Minibinder mutations against a VapC family toxin

An aspartate on a loop marks the binding site on this target, a type II toxin-antitoxin system VapC family toxin from a Poribacteria bacterium. Its negative charge sits beside a largely nonpolar surface formed by strands and a helix. The binder is a helical protein of 66 residues. Every structure here is a model, and each effect on binding comes from a calculation rather than a measurement.

Target sequence: MKYFFDSSGIVKRYIPETGTVWVKSIIRKTLRTDLYVSQITGAEVIAAFAKRLRVGDITLFQLFLLIKFFFLKEKFGYNKAVRAFERHFRLKYTRLDVTPAVIRRAMDLAKVHPLRGYDAVQLASALNLKDVLQKLGNSLIFVSADEALCDAARAESLSVDNPNDY

Starting binder: SPEERERAELQAMLTRGEVKIASGRNEEAQRILRALLERIARSPDTESTRTLRRQAEIALRIAQKS

This is the structural model for those sequences.
Amino acid sequence: MKYFFDSSGIVKRYIPETGTVWVKSIIRKTLRTDLYVSQITGAEVIAAFAKRLRVGDITLFQLFLLIKFFFLKEKFGYNKAVRAFERHFRLKYTRLDVTPAVIRRAMDLAKVHPLRGYDAVQLASALNLKDVLQKLGNSLIFVSADEALCDAARAESLSVDNPNDY
Amino acid sequence: SPEERERAELQAMLTRGEVKIASGRNEEAQRILRALLERIARSPDTESTRTLRRQAEIALRIAQKS
């Protein structure tokens, strides 16, 4: 089976939360040539890791010594997640380039669906891949934890799995 | 095994070709897929290589349509 992960889906591999066990099981059972992400996912996932650390920093400013232990633990987890994701993004995921053709499709999707720009790029990339794979007799599952993006993907006739449902 | 490595390399070439088409990089896809078909032609004729050849030929036609 072939899987395209948007940023909210793939981040589950690196941050333990709802759906992590399921996402890890899918990645373990799937050939790495069948795991797809957009190149934009690289920036989005690192930004998500950094945002999670900054929220912890704000909390630590308002708390005492006990919270310093949690902050150090969060920073160690951040560094570990960043190193793992960067290695996997380079070596383990099949990356789709963000080209003018992808951006044009993303702009069209943003006219019809209530999506952020990055979500429209994710959806456009997945639809372009689906179109190619369908002509080759292959199917694609779109994996996202963002419900608005899942709704848009279903409206565009993608098969969708949301890690939060597992 | 050398056979398993060759099959994995051929599959990786097909995947790269497909992704280039999906990204709109049709000239790169054509170069990859032509190289793939040449390498398959030098490979033993098995069910696996015949399936891969058919998929590569379909992908090449898609890439040739601008």

At the start, binder helix 1 lies across the site. Its T15 touches target T33 and T94, and its V19 rests on the strand residues Y36, T94 and L96. Binder E18, I21 and A22 meet the target helix at L136, V132 and N128/L129, respectively. Binder K20, S23 and the loop residue R25 surround the aspartate, target D97. From helix 3, binder I58 and I62 reach target L136 and K135.

All mutations are in the binder. Each mutant is built from and compared with the working design, the best one so far, which changes only when a mutant beats it.

V19A with A59W and I62F is predicted to be harmful. The alanine only grazes the target strand and no longer reaches Y36. In helix 3, W59 gains contact with target V132, K135 and L136, while F62 still lies against K135. Binder A22 also loses its backbone hydrogen bond to target N128, so the added bulk may shift helix 1, although no single mutation can be blamed.

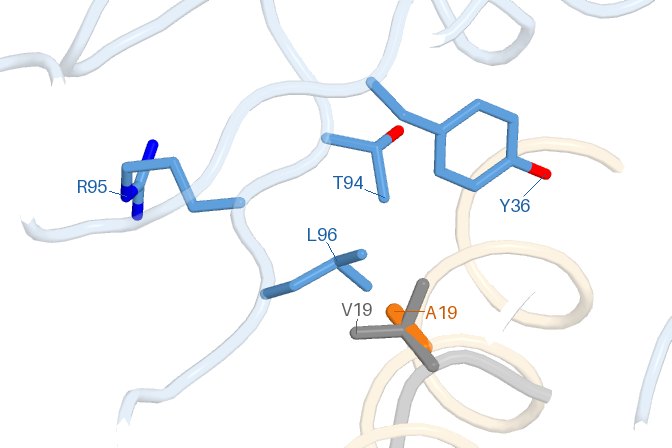
V19A beside target Y36, T94, R95 and L96, with the old side chain gray, the new one orange and target residues blue. Each close-up shows one of several predicted models, with close polar atoms joined by dashes; the discussion ignores those that don't recur across predictions.

The combination K20H, A22H and R25L is predicted to be very harmful, and yields no reliable bound model. Both positive side chains that paired with target D97 are gone. A histidine ring also replaces the methyl group that fitted against target N128 and L129, so lost charge pairing and crowding are both plausible causes.

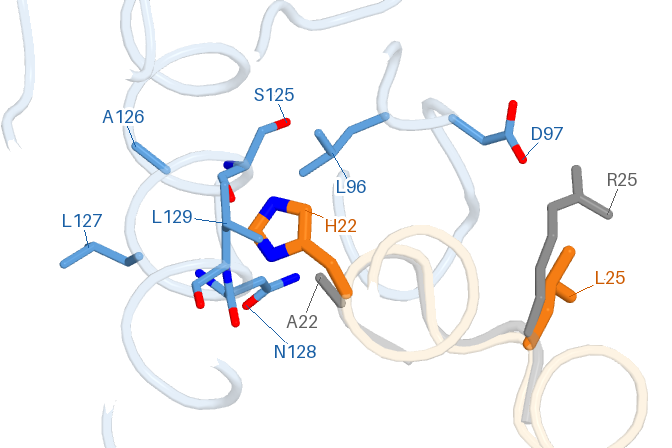
A22H and R25L laid onto the working design's pose, near target L96, D97, N128 and L129.

V19I plus A22P is also predicted to do great harm. I19 keeps the valine's partners, and P22 keeps the alanine's while adding target V132. Just beyond them, however, binder S23 loses its hydrogen bond to the backbone of target D97, and R25 leaves target T99. Proline lacks the amide hydrogen that a helix needs and may distort the end of helix 1.

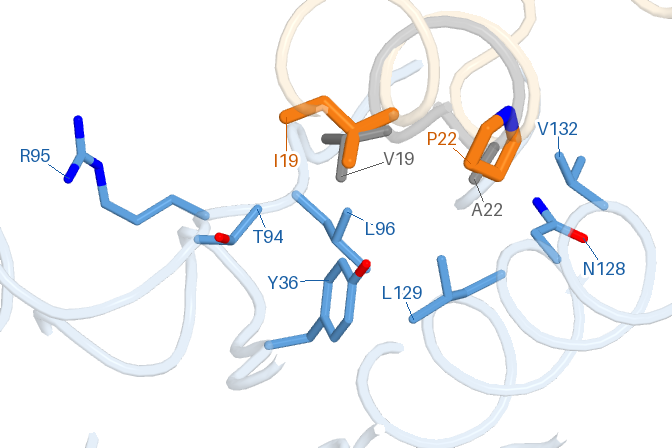
A22P and V19I with target Y36, T94, L96, N128, L129 and V132.

For K20P with R25I, the prediction is severe harm, with no dependable placement on the target. Neither new residue can form a salt bridge with target D97. The proline also falls within helix 1, so backbone strain may add to the loss of charge.

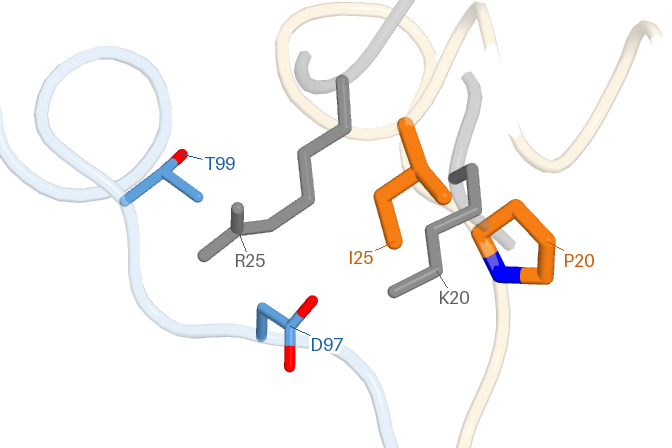
R25I and K20P overlaid on the working design's pose, beside target D97 and T99.

Q55W and I62G, both in helix 3, are predicted to be strongly harmful. Like the glutamine before it, W55 only brushes target L136, so its large ring gains little. G62 gives up the contact with target K135, and binder T15 comes away from target T94. Glycine probably costs helix stability as well as packing.

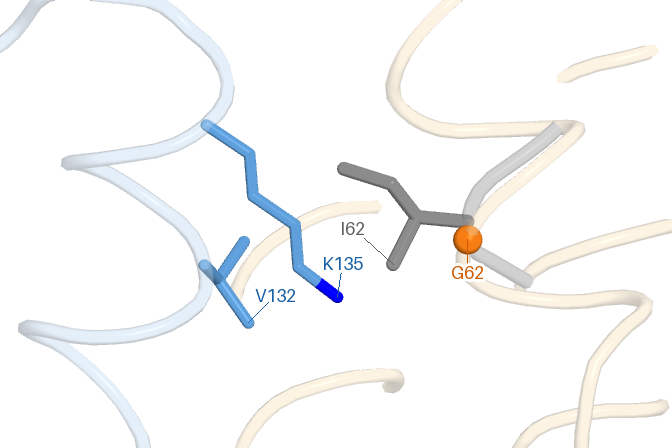
I62G next to target V132 and K135.

Together, E18K, A22S and S23Q are predicted to be very harmful, leaving the bound position uncertain. The mutant reverses the charge beside target L136 and puts a hydroxyl against target N128 and L129. It also lengthens the small residue that hydrogen-bonded to the target loop at D97 and T99, where glutamine may not fit.

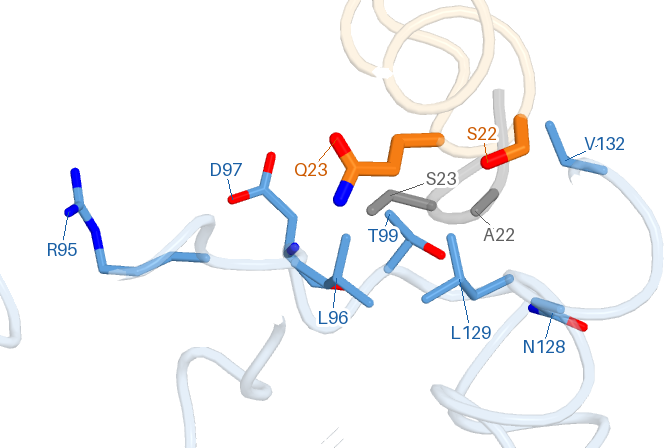
S23Q and A22S near target D97, T99, N128 and L129.

Great harm is likewise predicted for E18R with I58V, which gives no trustworthy complex. Both original side chains lay against target L136. Valine shortens one of them, and arginine brings a long, positive group to a mostly nonpolar patch, so this leucine may be poorly covered from both sides.

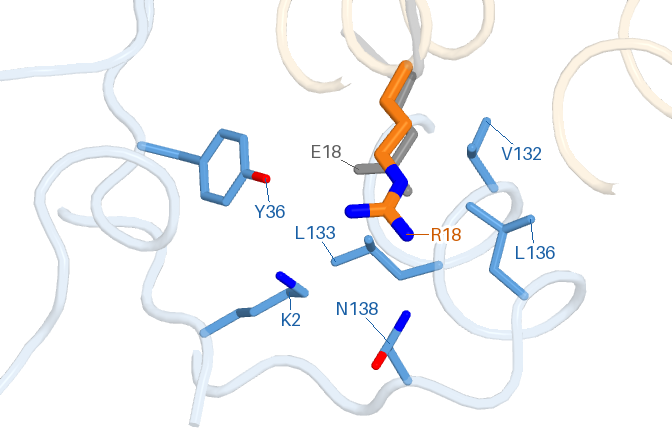
E18R among target K2, Y36, V132, L133, L136 and N138.

The mutant carrying E18Q, I21E and A22S is predicted to be highly harmful and cannot be placed with confidence. E18Q keeps the shape of the residue at target L136, but I21E sets a carboxylate where isoleucine covered target V132, and A22S adds polarity at target L129. Burying polar groups against this helix is probably costly.

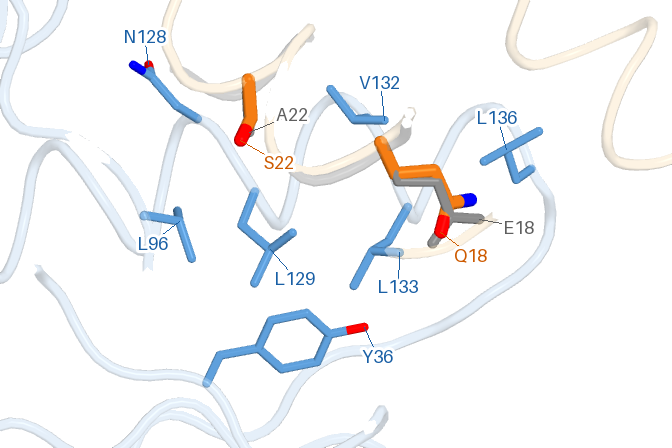
A22S and E18Q superimposed on the working design's pose, with target Y36, N128, L129, V132 and L136.

Pairing K20L with S23R is predicted to be very harmful, again without a credible bound model. Leucine removes a salt bridge to target D97. Arginine restores a positive charge nearby, but it replaces a serine lying right against the target backbone, where there is probably too little room.

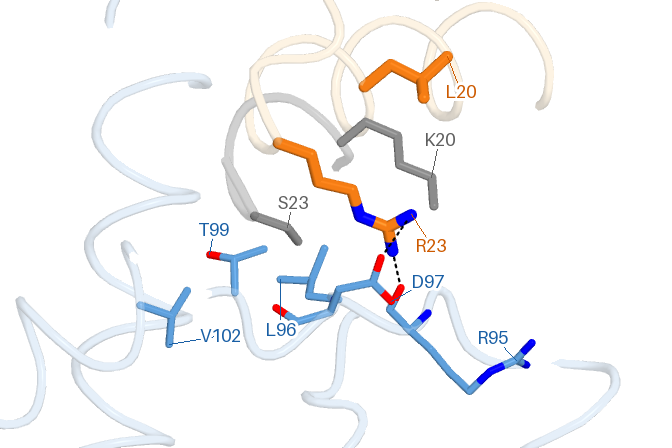
S23R and K20L near target R95, L96, D97, T99 and V102.

A12I, V19K and I21F together are predicted to be severely harmful, and no clear binding position emerges. Binder A12 only skimmed target T33, so the other changes are likelier causes. Lysine brings a charge onto target Y36 and L96, and phenylalanine puts a rigid ring where isoleucine fitted target V132.

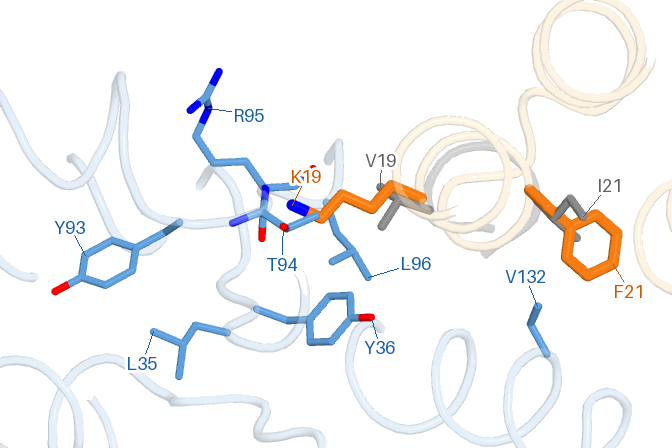
V19K and I21F laid onto the working design's pose, with target Y36, T94, L96 and V132.

With E18M, V19N and R25N, the predicted harm is again large and the complex unreliable. Methionine ought to suit target L136 chemically. However, N19 presents a polar amide to the nonpolar strand surface, and N25 cannot replace the salt bridge to target D97, so any benefit at position 18 could be masked.

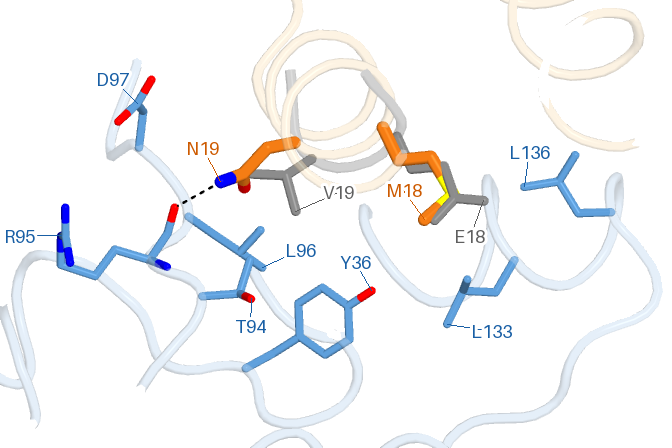
V19N and E18M beside target Y36, T94, L96, L133 and L136.

R16E with A59L is predicted to be helpful. Leucine in helix 3 settles onto target L136, which alanine hardly reached. Binder E18 gains a hydrogen bond to target Y36 and contact with V132 and L133, while binder S23 packs less against target D97. Position 16 has no lasting target contact with either side chain, so any effect there is indirect. The better nonpolar fit may explain the gain, but the two mutations are not separated. Both enter the working design.

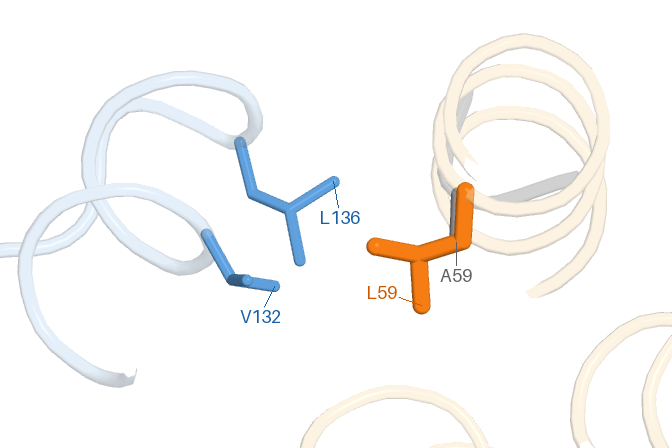
A59L facing target V132 and L136.

The prediction for Q11N, V19A and R25D is that they are harmful. N11 turns a packing contact with target T33 into a hydrogen bond, and binder E18 finds a salt bridge to target K2. A19 retains only a light touch on the strand, and D25 loses the contacts with target D97 and T99. Replacing a salt bridge with a like charge is the most plausible cost.

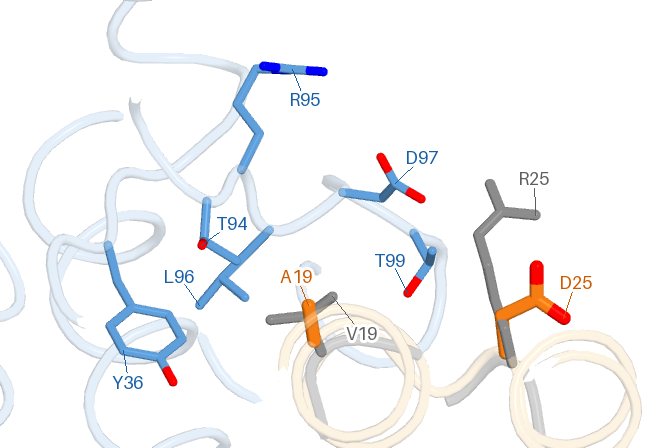
V19A and R25D with target Y36, T94, L96, D97 and T99.

V19T plus I62L is predicted to be harmless, with no real gain either. Threonine has valine's branched shape and stays on target Y36 and L96, though it loses T94. L62 keeps target K135 and adds V132. Both positions appear to accept a substitute of similar size, and the working design stays as it is.

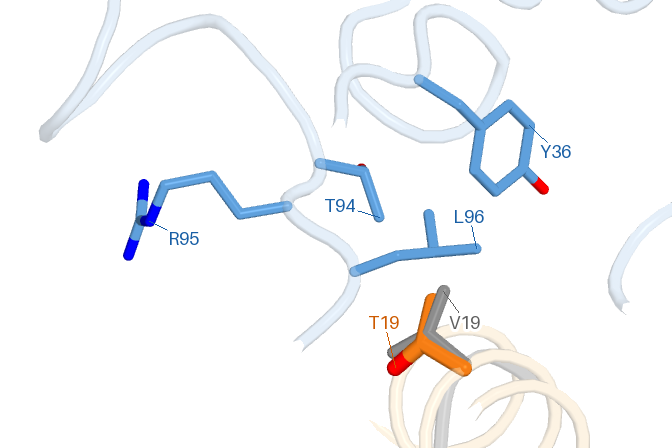
V19T against target Y36, T94, R95 and L96.

Combined, E18V, V19A and S23G are predicted to be helpful. V18 keeps contact with target V132 but gives up L133, L136 and the hydrogen bond to Y36. A19 only grazes the strand. G23 loses the hydrogen bond to target D97 and keeps the backbone one to T99. Meanwhile, binder T15 gains target Y36 and binder A22 gains target L96.

Smaller side chains may let helix 1 sit closer, and valine removes a charge from a nonpolar patch. V19A also appears in two mutants predicted to be harmful, so its effect may depend on its companions, and none of the three can take the credit alone. All three are carried forward.

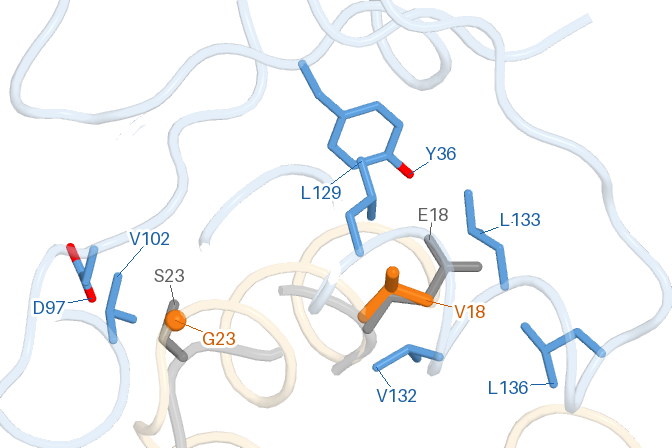
E18V and S23G near target Y36, D97, V102, V132, L133 and L136.

Q55K, I62M and Q64E are predicted to be harmless, leaving binding about the same. K55 lies on target L136 as the glutamine now does, M62 keeps target K135 and adds V132, and position 64 stays off the target. Helix 3 seems tolerant of flexible substitutes here. These mutations are not kept.

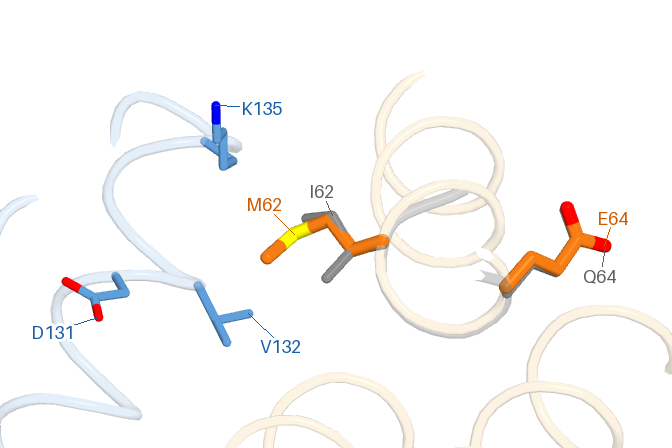
I62M and Q64E, with target D131, V132 and K135.

Little change is predicted for E27A with L59A, a harmless pair that is not adopted. Position 27 in helix 2 has no stable target contact either way. Returning to A59 loosens the contact with target L136, but binder Q55 gains a hydrogen bond to that residue's backbone and binder I62 reaches target V132. These contacts may compensate, and L59 appears dispensable in this setting.

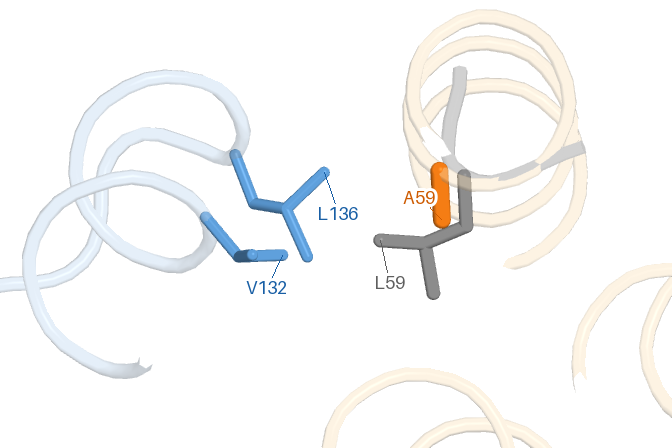
L59A beside target V132 and L136.

The best design overall carries R16E, E18V, V19A, S23G and A59L. It is predicted to bind far better than the starting binder, with a confidently modelled interface.

Final binder: SPEERERAELQAMLTEGVAKIAGGRNEEAQRILRALLERIARSPDTESTRTLRRQAEILLRIAQKS

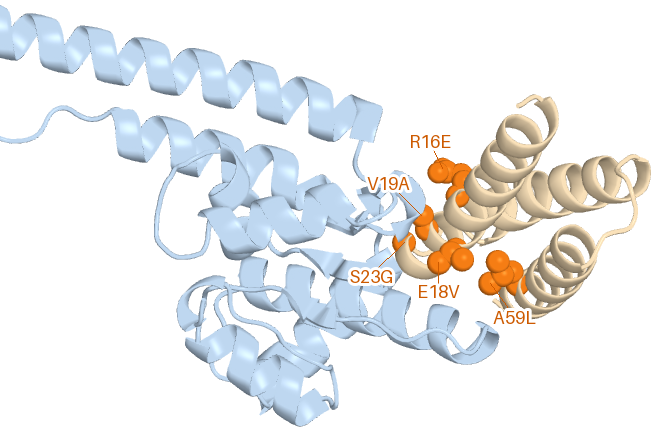
The whole final complex, with the target pale blue, the binder pale orange and side chains that differ from the start as orange spheres.

The predictions favor positive side chains at binder positions 20 and 25, where lysine and arginine pair with target D97. Every mutant that replaces either is predicted to be harmful, though always alongside other changes. Binder E28 also sits close to D97, a possible repulsion that remains untested.

Along helix 1, the predictions favor a compact, mostly nonpolar face. T15 covers target T33, Y36 and T94, while V18 and I21 meet target V132. A22 fits against target L96, N128 and L129, with a backbone hydrogen bond to N128, and G23 makes one to target T99. Position 19 takes valine or threonine, or alanine in company with V18 and G23. In helix 3, the models favor I58 on target K135 and L136 and a medium nonpolar residue at position 62, whether isoleucine, leucine or methionine. Position 59 can be leucine or alanine.

The changes to avoid, judging from combined mutations, are proline in helix 1, larger or more polar residues at position 22, long side chains at 23, a positive charge at 18 or 19, a carboxylate or ring at 21, and glycine at 62.